Biochemist: The target is the HTH-type transcriptional regulator ImmR from Thomasclavelia ramosa: MEIGERLKQLRIKRKLTQFEVEELTGINRSTLSLYELGIRVPPIDKLMQLALLYKVSIDYLCGIEKSYSEDVEKVKQGEKAQ

The starting design is a 92-residue minibinder: NNKSKEELKKIIEERFDEYLEDFKEFVESKEEWKEFKKEMKKKGKSGKLAKKIVKVIKSKDVDEKEVEDEIGEAIALAFHEGYEEMKKKRNQ

Computed backbone of the complex, before any changes:
């Protein structure tokens, strides 16, 4: 899944409009549209702001999060040796 | 949605100007920006786009909450396509 599609899905899941994301992050809603359409790749500073807003990792946005999330859950459940 | 065609056209034209200035960030040079802005501000351009967008909003019965996002997405796509076309003409 492309970063733009994932950003759009995260916004819709949180029931946010593009204008509301602009108010929360300062990213122009027109620019956000280009990111979500996959026309422009967000630079790292914009990705960080969106990751913070949507409460996800940069790794998740880029499509590699699955392995890291599983490791965190295993540590939380005490599977890690002392 | 509850908005009339005339209300939607006014909103679209206001957003057109706002989004055009935001699009400047993605233009590669000051010369290209000047040319692109002049092209997009030609008489009737925003009105033609507005008519197209109104048709989509009314035909899909877009929910009132989603109207602004639909407008913004359509405008952003139109600017991207217009800018790419302008660059192709310059590069042949």
């Amino acid at each position: 899944m492309e970063i733009g599609e994932r950003l759009k899905q995260l916004r819709i899941k949180r029931k946010l409009t593009q204008f509301e994301v602009e108010e929360l992050t300062g990213i122009n809603r027109s620019t956000l549209s280009l990111y979500e359409l996959g026309i422009r790749v967000p630079p790292i500073d914009k990705l960080m702001q969106l990751a913070l807003l949507y409460k996800v990792s940069i790794d998740y946005l880029c499509g590699i999060e699955k392995s890291y999330s599983e490791d965190v859950e295993k540590v939380k459940q005490g599977e890690k040796a002392q | 949605n509850n908005k009339s065609k005339e209300e939607l056209k006014k909103i679209i034209e206001e957003r057109f100007d706002e989004y055009l200035e935001d699009f400047k960030e993605f233009v590669e040079s000051k010369e290209e920006w000047k040319e692109f802005k002049k092209e997009m501000k030609k008489k009737g351009k925003s009105g033609k786009l507005a008519k197209k967008i109104v048709k989509v909003i009314k035909s899909k019965d877009v929910d009132e909450k989603e109207v602004e996002d639909e407008i913004g997405e359509a405008i952003a796509l139109a600017f991207h396509e217009g800018y790419e076309e302008m660059k192709k003409k310059r590069n042949q």

How does it sit?

Structural biologist: It docks mainly through helices 1 and 4. Helix 1 meets the target's Arg29, Ser30, Leu34 and Arg40. Helix 4 forms salt bridges with the target's Lys8 and Arg11 and rests against its Leu37 and Ile39. All structures and binding outcomes here are computed, not measured.

Biochemist: Briefly, what does Tyr19Asp in the binder do to binding?

Structural biologist: It is predicted to impair it severely. Tyr19, in helix 1, lies against the target's Ser30, whereas the mutant has no reliable placement. A short, charged side chain may be a poor replacement for the ring.

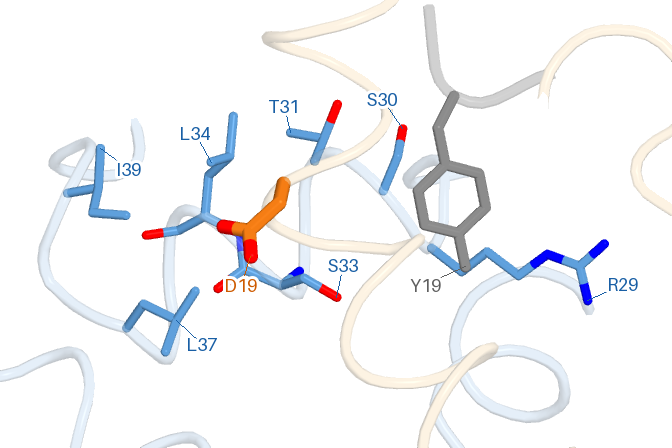
Tyr19Asp laid onto the earlier pose near target Arg29, Ser30 and Leu34, with the old side chain gray, the new one orange and target residues blue. Each close-up shows one of several predicted models, with close polar atoms joined by dashes; the description keeps to bonds found in a majority of the models.

Biochemist: Do Asp69Pro and His80Met together help or hurt?

Structural biologist: They hurt predicted binding badly, leaving no dependable pose. In helix 4, Asp69 normally forms a salt bridge with target Arg11 and hydrogen-bonds to the backbone of target Gln18, while His80 touches target Ile39. Proline removes the charge and could distort the helix, though either substitution may contribute.

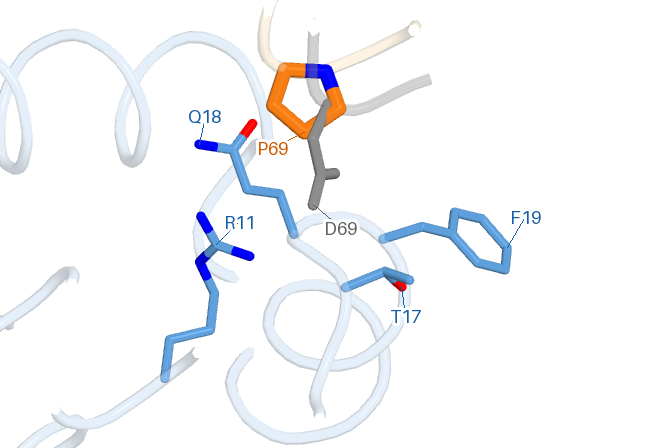
Asp69Pro beside target Arg11, Thr17, Gln18 and Phe19.

Biochemist: Does Glu18Trp with Glu73Trp improve complementarity?

Structural biologist: No, modelled binding worsens. Glu18 in helix 1 and Glu73 in helix 4 pair with target Arg29 and Lys8, respectively. The tryptophans lie against those same residues, and Trp73 hydrogen-bonds to target Glu36, but this apparently cannot repay the lost salt bridges.

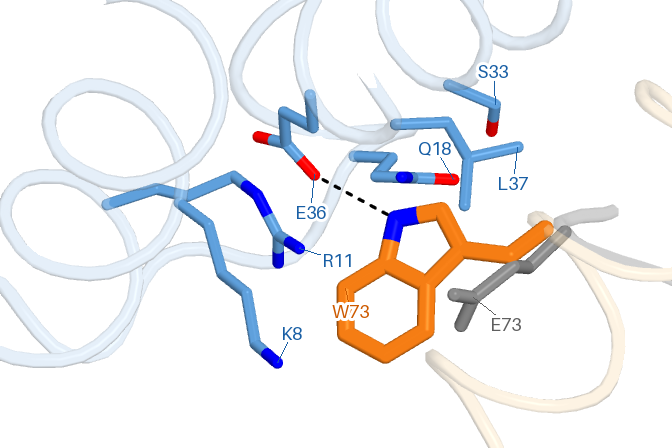
Glu73Trp among target Lys8, Ser33, Glu36 and Leu37.

Biochemist: Does Tyr19Arg with Lys65Leu match, exceed or fall short of the best design so far?

Structural biologist: It falls short in the prediction, and docks differently. Arg19 leaves target Ser30 for a salt bridge with target Glu2. In a binder loop, Leu65 loses lysine's hydrogen bond to the backbone of target Lys15 and its contact with target Thr17.

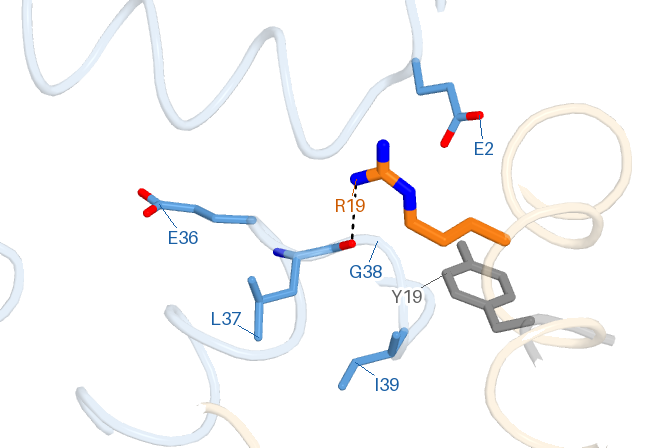
Tyr19Arg near target Glu2, Leu37 and Gly38, with the old binder laid onto the new pose.

Biochemist: What about Glu18Leu with Tyr83Phe?

Structural biologist: The pair impairs computed binding. Leu18 gives up the salt bridge to target Arg29 and finds no lasting partner. Position 83, in helix 4, has no steady contact with either ring, so the lost charge is the likelier cause, though it is not isolated.

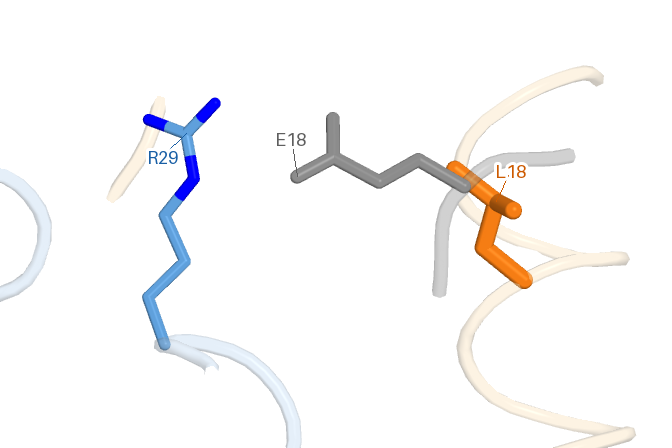
Glu18Leu beside target Arg29.

Biochemist: Do Phe23Tyr and Ala76Lys help or hurt?

Structural biologist: They are expected to hurt greatly, and no trustworthy pose emerges. Phe23, in helix 1, rests on target Leu34, and Ala76, in helix 4, grazes target Ser33 and Leu34. Adding a hydroxyl and a charge around that leucine may spoil a hydrophobic patch.

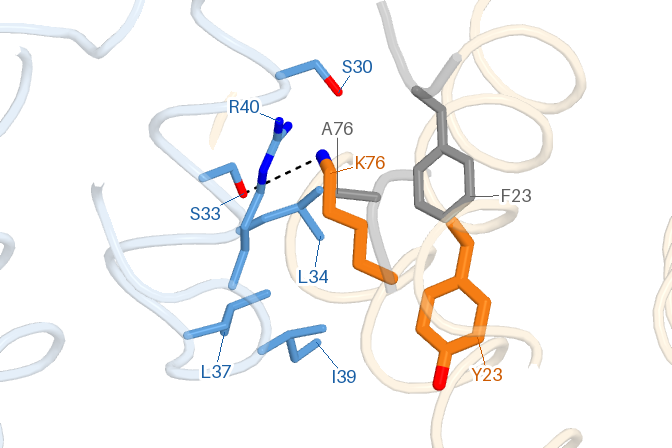
Ala76Lys and Phe23Tyr around target Ser33, Leu34 and Leu37.

Biochemist: Does Asp69Asn alone improve the fit?

Structural biologist: No, predicted binding weakens. Asparagine keeps the hydrogen bond to the target's Gln18 backbone, but loses the salt bridge to its Arg11 and the packing against its Thr17 and Gln18. Since the size hardly changes, the negative charge probably matters.

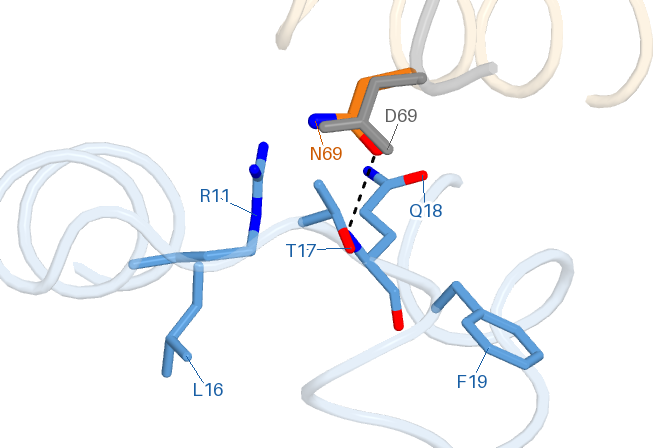
Asp69Asn facing target Arg11, Thr17 and Gln18.

Biochemist: How does Tyr19Lys with Asp69Gln compare with the best design so far?

Structural biologist: It falls far short in the model, with no convincing docking. It removes both the ring against target Ser30 and the acid facing target Arg11, and their shares of the loss cannot be separated.

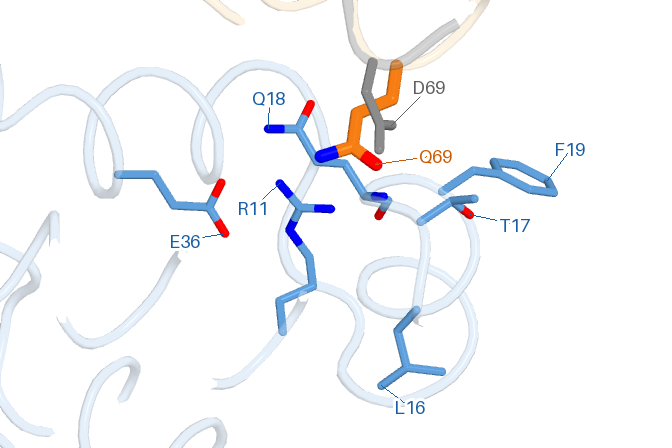
Asp69Gln laid onto the earlier pose near target Arg11, Thr17 and Gln18.

Biochemist: Briefly, the effect of Glu68Leu with Ala76Arg?

Structural biologist: Predicted binding is impaired. Position 68, in helix 4, has no stable target contact before or after. Arg76 reaches further than alanine and hydrogen-bonds to target Ser30, but the binder shifts, and that serine loses its contact with binder Tyr19 and its hydrogen bond to binder Asp22. Arginine may be competing with helix 1.

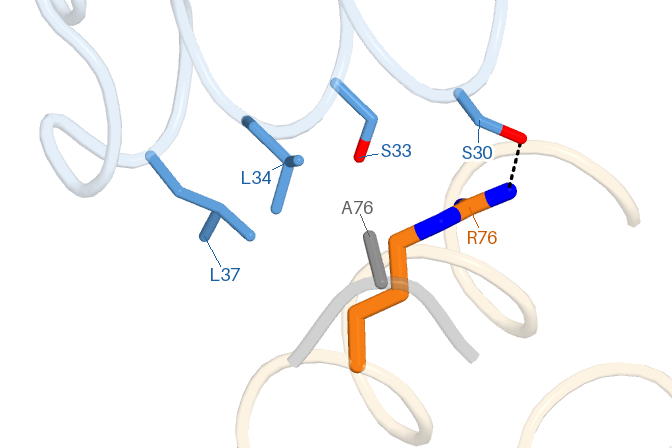
Ala76Arg beside target Ser30, Ser33, Leu34 and Leu37.

Biochemist: Does Ala76Phe help or hurt?

Structural biologist: It hurts, by the prediction. Alanine only brushes target Ser33 and Leu34, yet a rigid ring may be too bulky for the gap. With no reliable pose, contacts cannot confirm that.

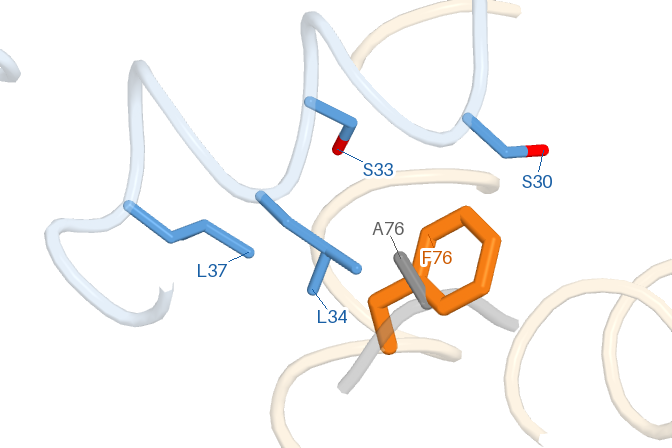
Ala76Phe near target Ser30, Ser33, Leu34 and Leu37.

Biochemist: Does Glu66Tyr with Ala76Met improve complementarity?

Structural biologist: Yes, modelled binding improves greatly. In the loop, Tyr66 settles against target Thr17, where glutamate had no steady partner. Met76 lies against target Ser30 and Leu34, plausibly because a flexible, uncharged chain can fill the gap. Binder Glu70 also gains a salt bridge with target Lys8, while binder Tyr19 leaves target Ser30. Neither substitution can take sole credit, and both are carried forward.

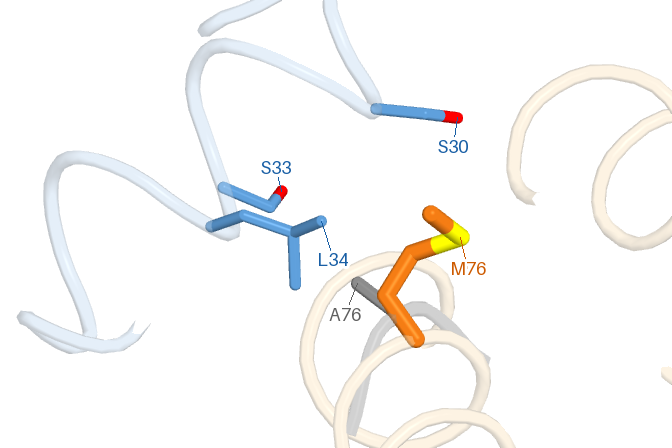
Ala76Met against target Ser30, Ser33 and Leu34.

Biochemist: Does adding Glu73Asp retain, exceed or fall short of that design's binding?

Structural biologist: It exceeds it in the prediction. The shorter acid trades its salt bridge with target Lys8 for hydrogen bonds to target Gln18 and Ser33, still touching target Leu37. These seem to outweigh the like charge of nearby target Glu36, perhaps because binder Glu70 already pairs with the lysine. This becomes the best design so far.

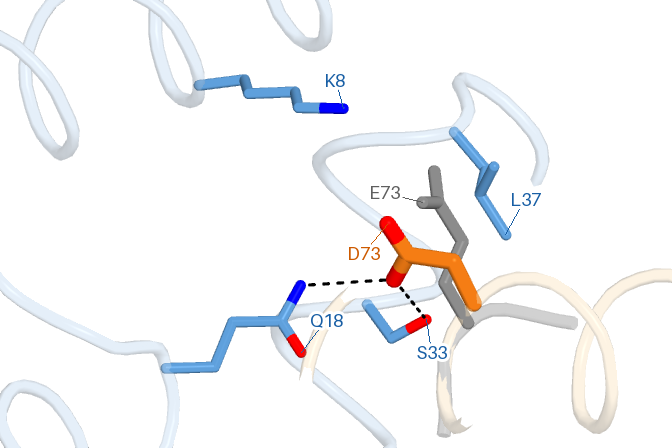
Glu73Asp among target Lys8, Gln18, Ser33 and Leu37.

Biochemist: What do Asp73His and His80Arg do to binding?

Structural biologist: They are computed to impair it. His73 hydrogen-bonds to target Gln18 and Glu36, but no longer to target Ser33, and Arg80 keeps the contact with target Ile39. Meanwhile binder Phe26 comes away from target Thr31 and Leu34, so the cost may lie partly in helix 1.

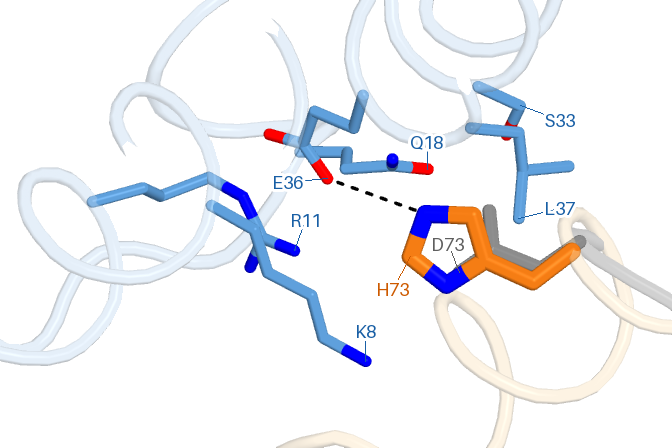
Asp73His among target Lys8, Gln18, Ser33 and Glu36.

Biochemist: Does Glu25Asp help or hurt?

Structural biologist: Neither, as predicted binding is about the same. Glu25, in helix 1, merely skims target Thr31, and aspartate makes no lasting contact, so there seems little to lose. The design keeps glutamate.

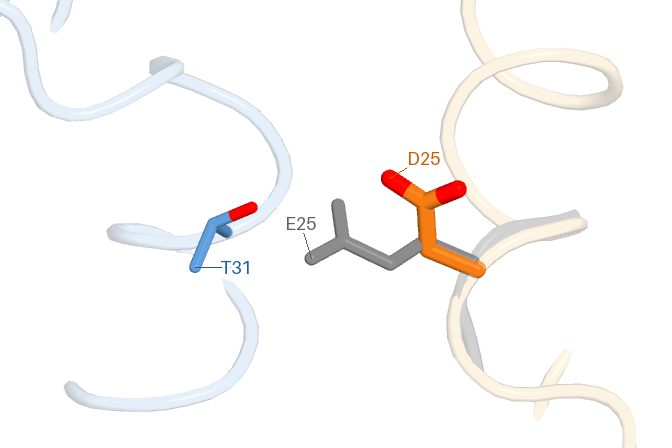
Glu25Asp near target Thr31.

Biochemist: Does Phe26Pro with Met76Arg improve the fit?

Structural biologist: No, binding is expected to worsen. Phe26 covers target Thr31, Leu34 and Arg40, with a backbone hydrogen bond to that arginine. Proline keeps only the leucine contact and may bend helix 1. Arg76 retains methionine's partners and adds a hydrogen bond to target Ser33, but binder Tyr19 and Asp22 lose theirs to target Arg29 and Ser30. Either substitution could be responsible.

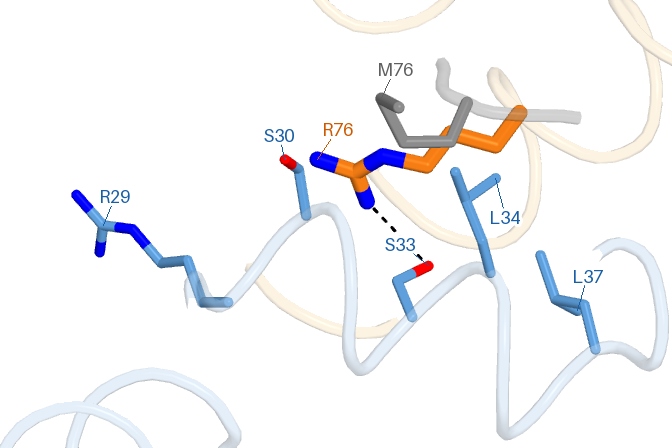
Met76Arg beside target Arg29, Ser30, Ser33 and Leu34.

Biochemist: Does Glu70Asp retain the binding of the best design so far?

Structural biologist: It roughly retains it in the model. Either acid at this helix 4 position forms the salt bridge with target Lys8, suggesting that charge matters more than length here. Glutamate stays.

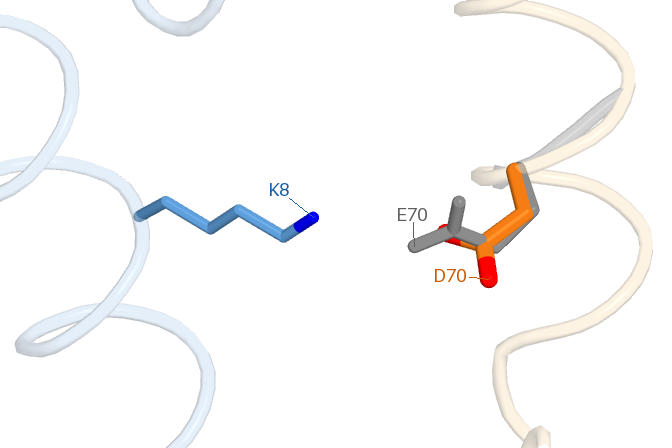
Glu70Asp facing target Lys8.

Biochemist: Which design is best overall?

Structural biologist: The one carrying Glu66Tyr, Glu73Asp and Ala76Met, which has a confidently modelled interface and is predicted to bind far better than the start: NNKSKEELKKIIEERFDEYLEDFKEFVESKEEWKEFKKEMKKKGKSGKLAKKIVKVIKSKDVDEKYVEDEIGDAIMLAFHEGYEEMKKKRNQ

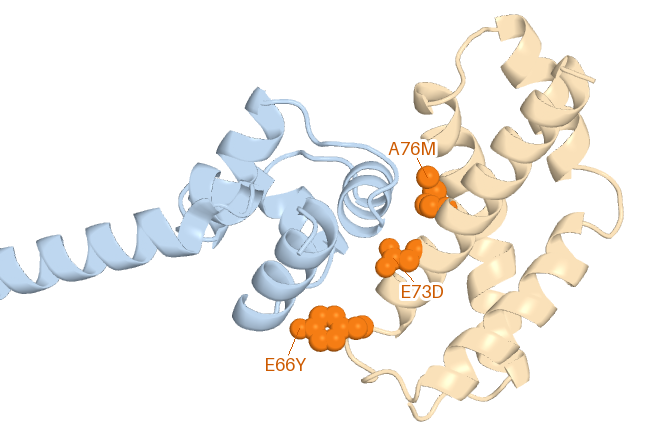
The final complex, with the target pale blue, the binder pale orange and the side chains changed by Glu66Tyr, Glu73Asp and Ala76Met as orange spheres.

Biochemist: So what does this target want from a binder?

Structural biologist: The predictions favor acids along helix 4: Asp69 for target Arg11, either acid at 70 for target Lys8, and the short Asp73 for target Gln18 and Ser33. They favor Met76 against target Ser30 and Leu34 together with Tyr66 against target Ile12 and Thr17. In helix 1, they support keeping Tyr19 on target Arg29, Asp22 on target Ser30, and the Phe26 ring across target Thr31, Leu34 and Arg40. Binder Lys65 and His80 complete the interface.

They argue against neutralizing binder position 69, or placing aspartate at 19 or phenylalanine at 76. Less certainly, because these come only in paired substitutions, they disfavor positive charges at 19 or 76, rings at 73 and prolines in the contacting helices.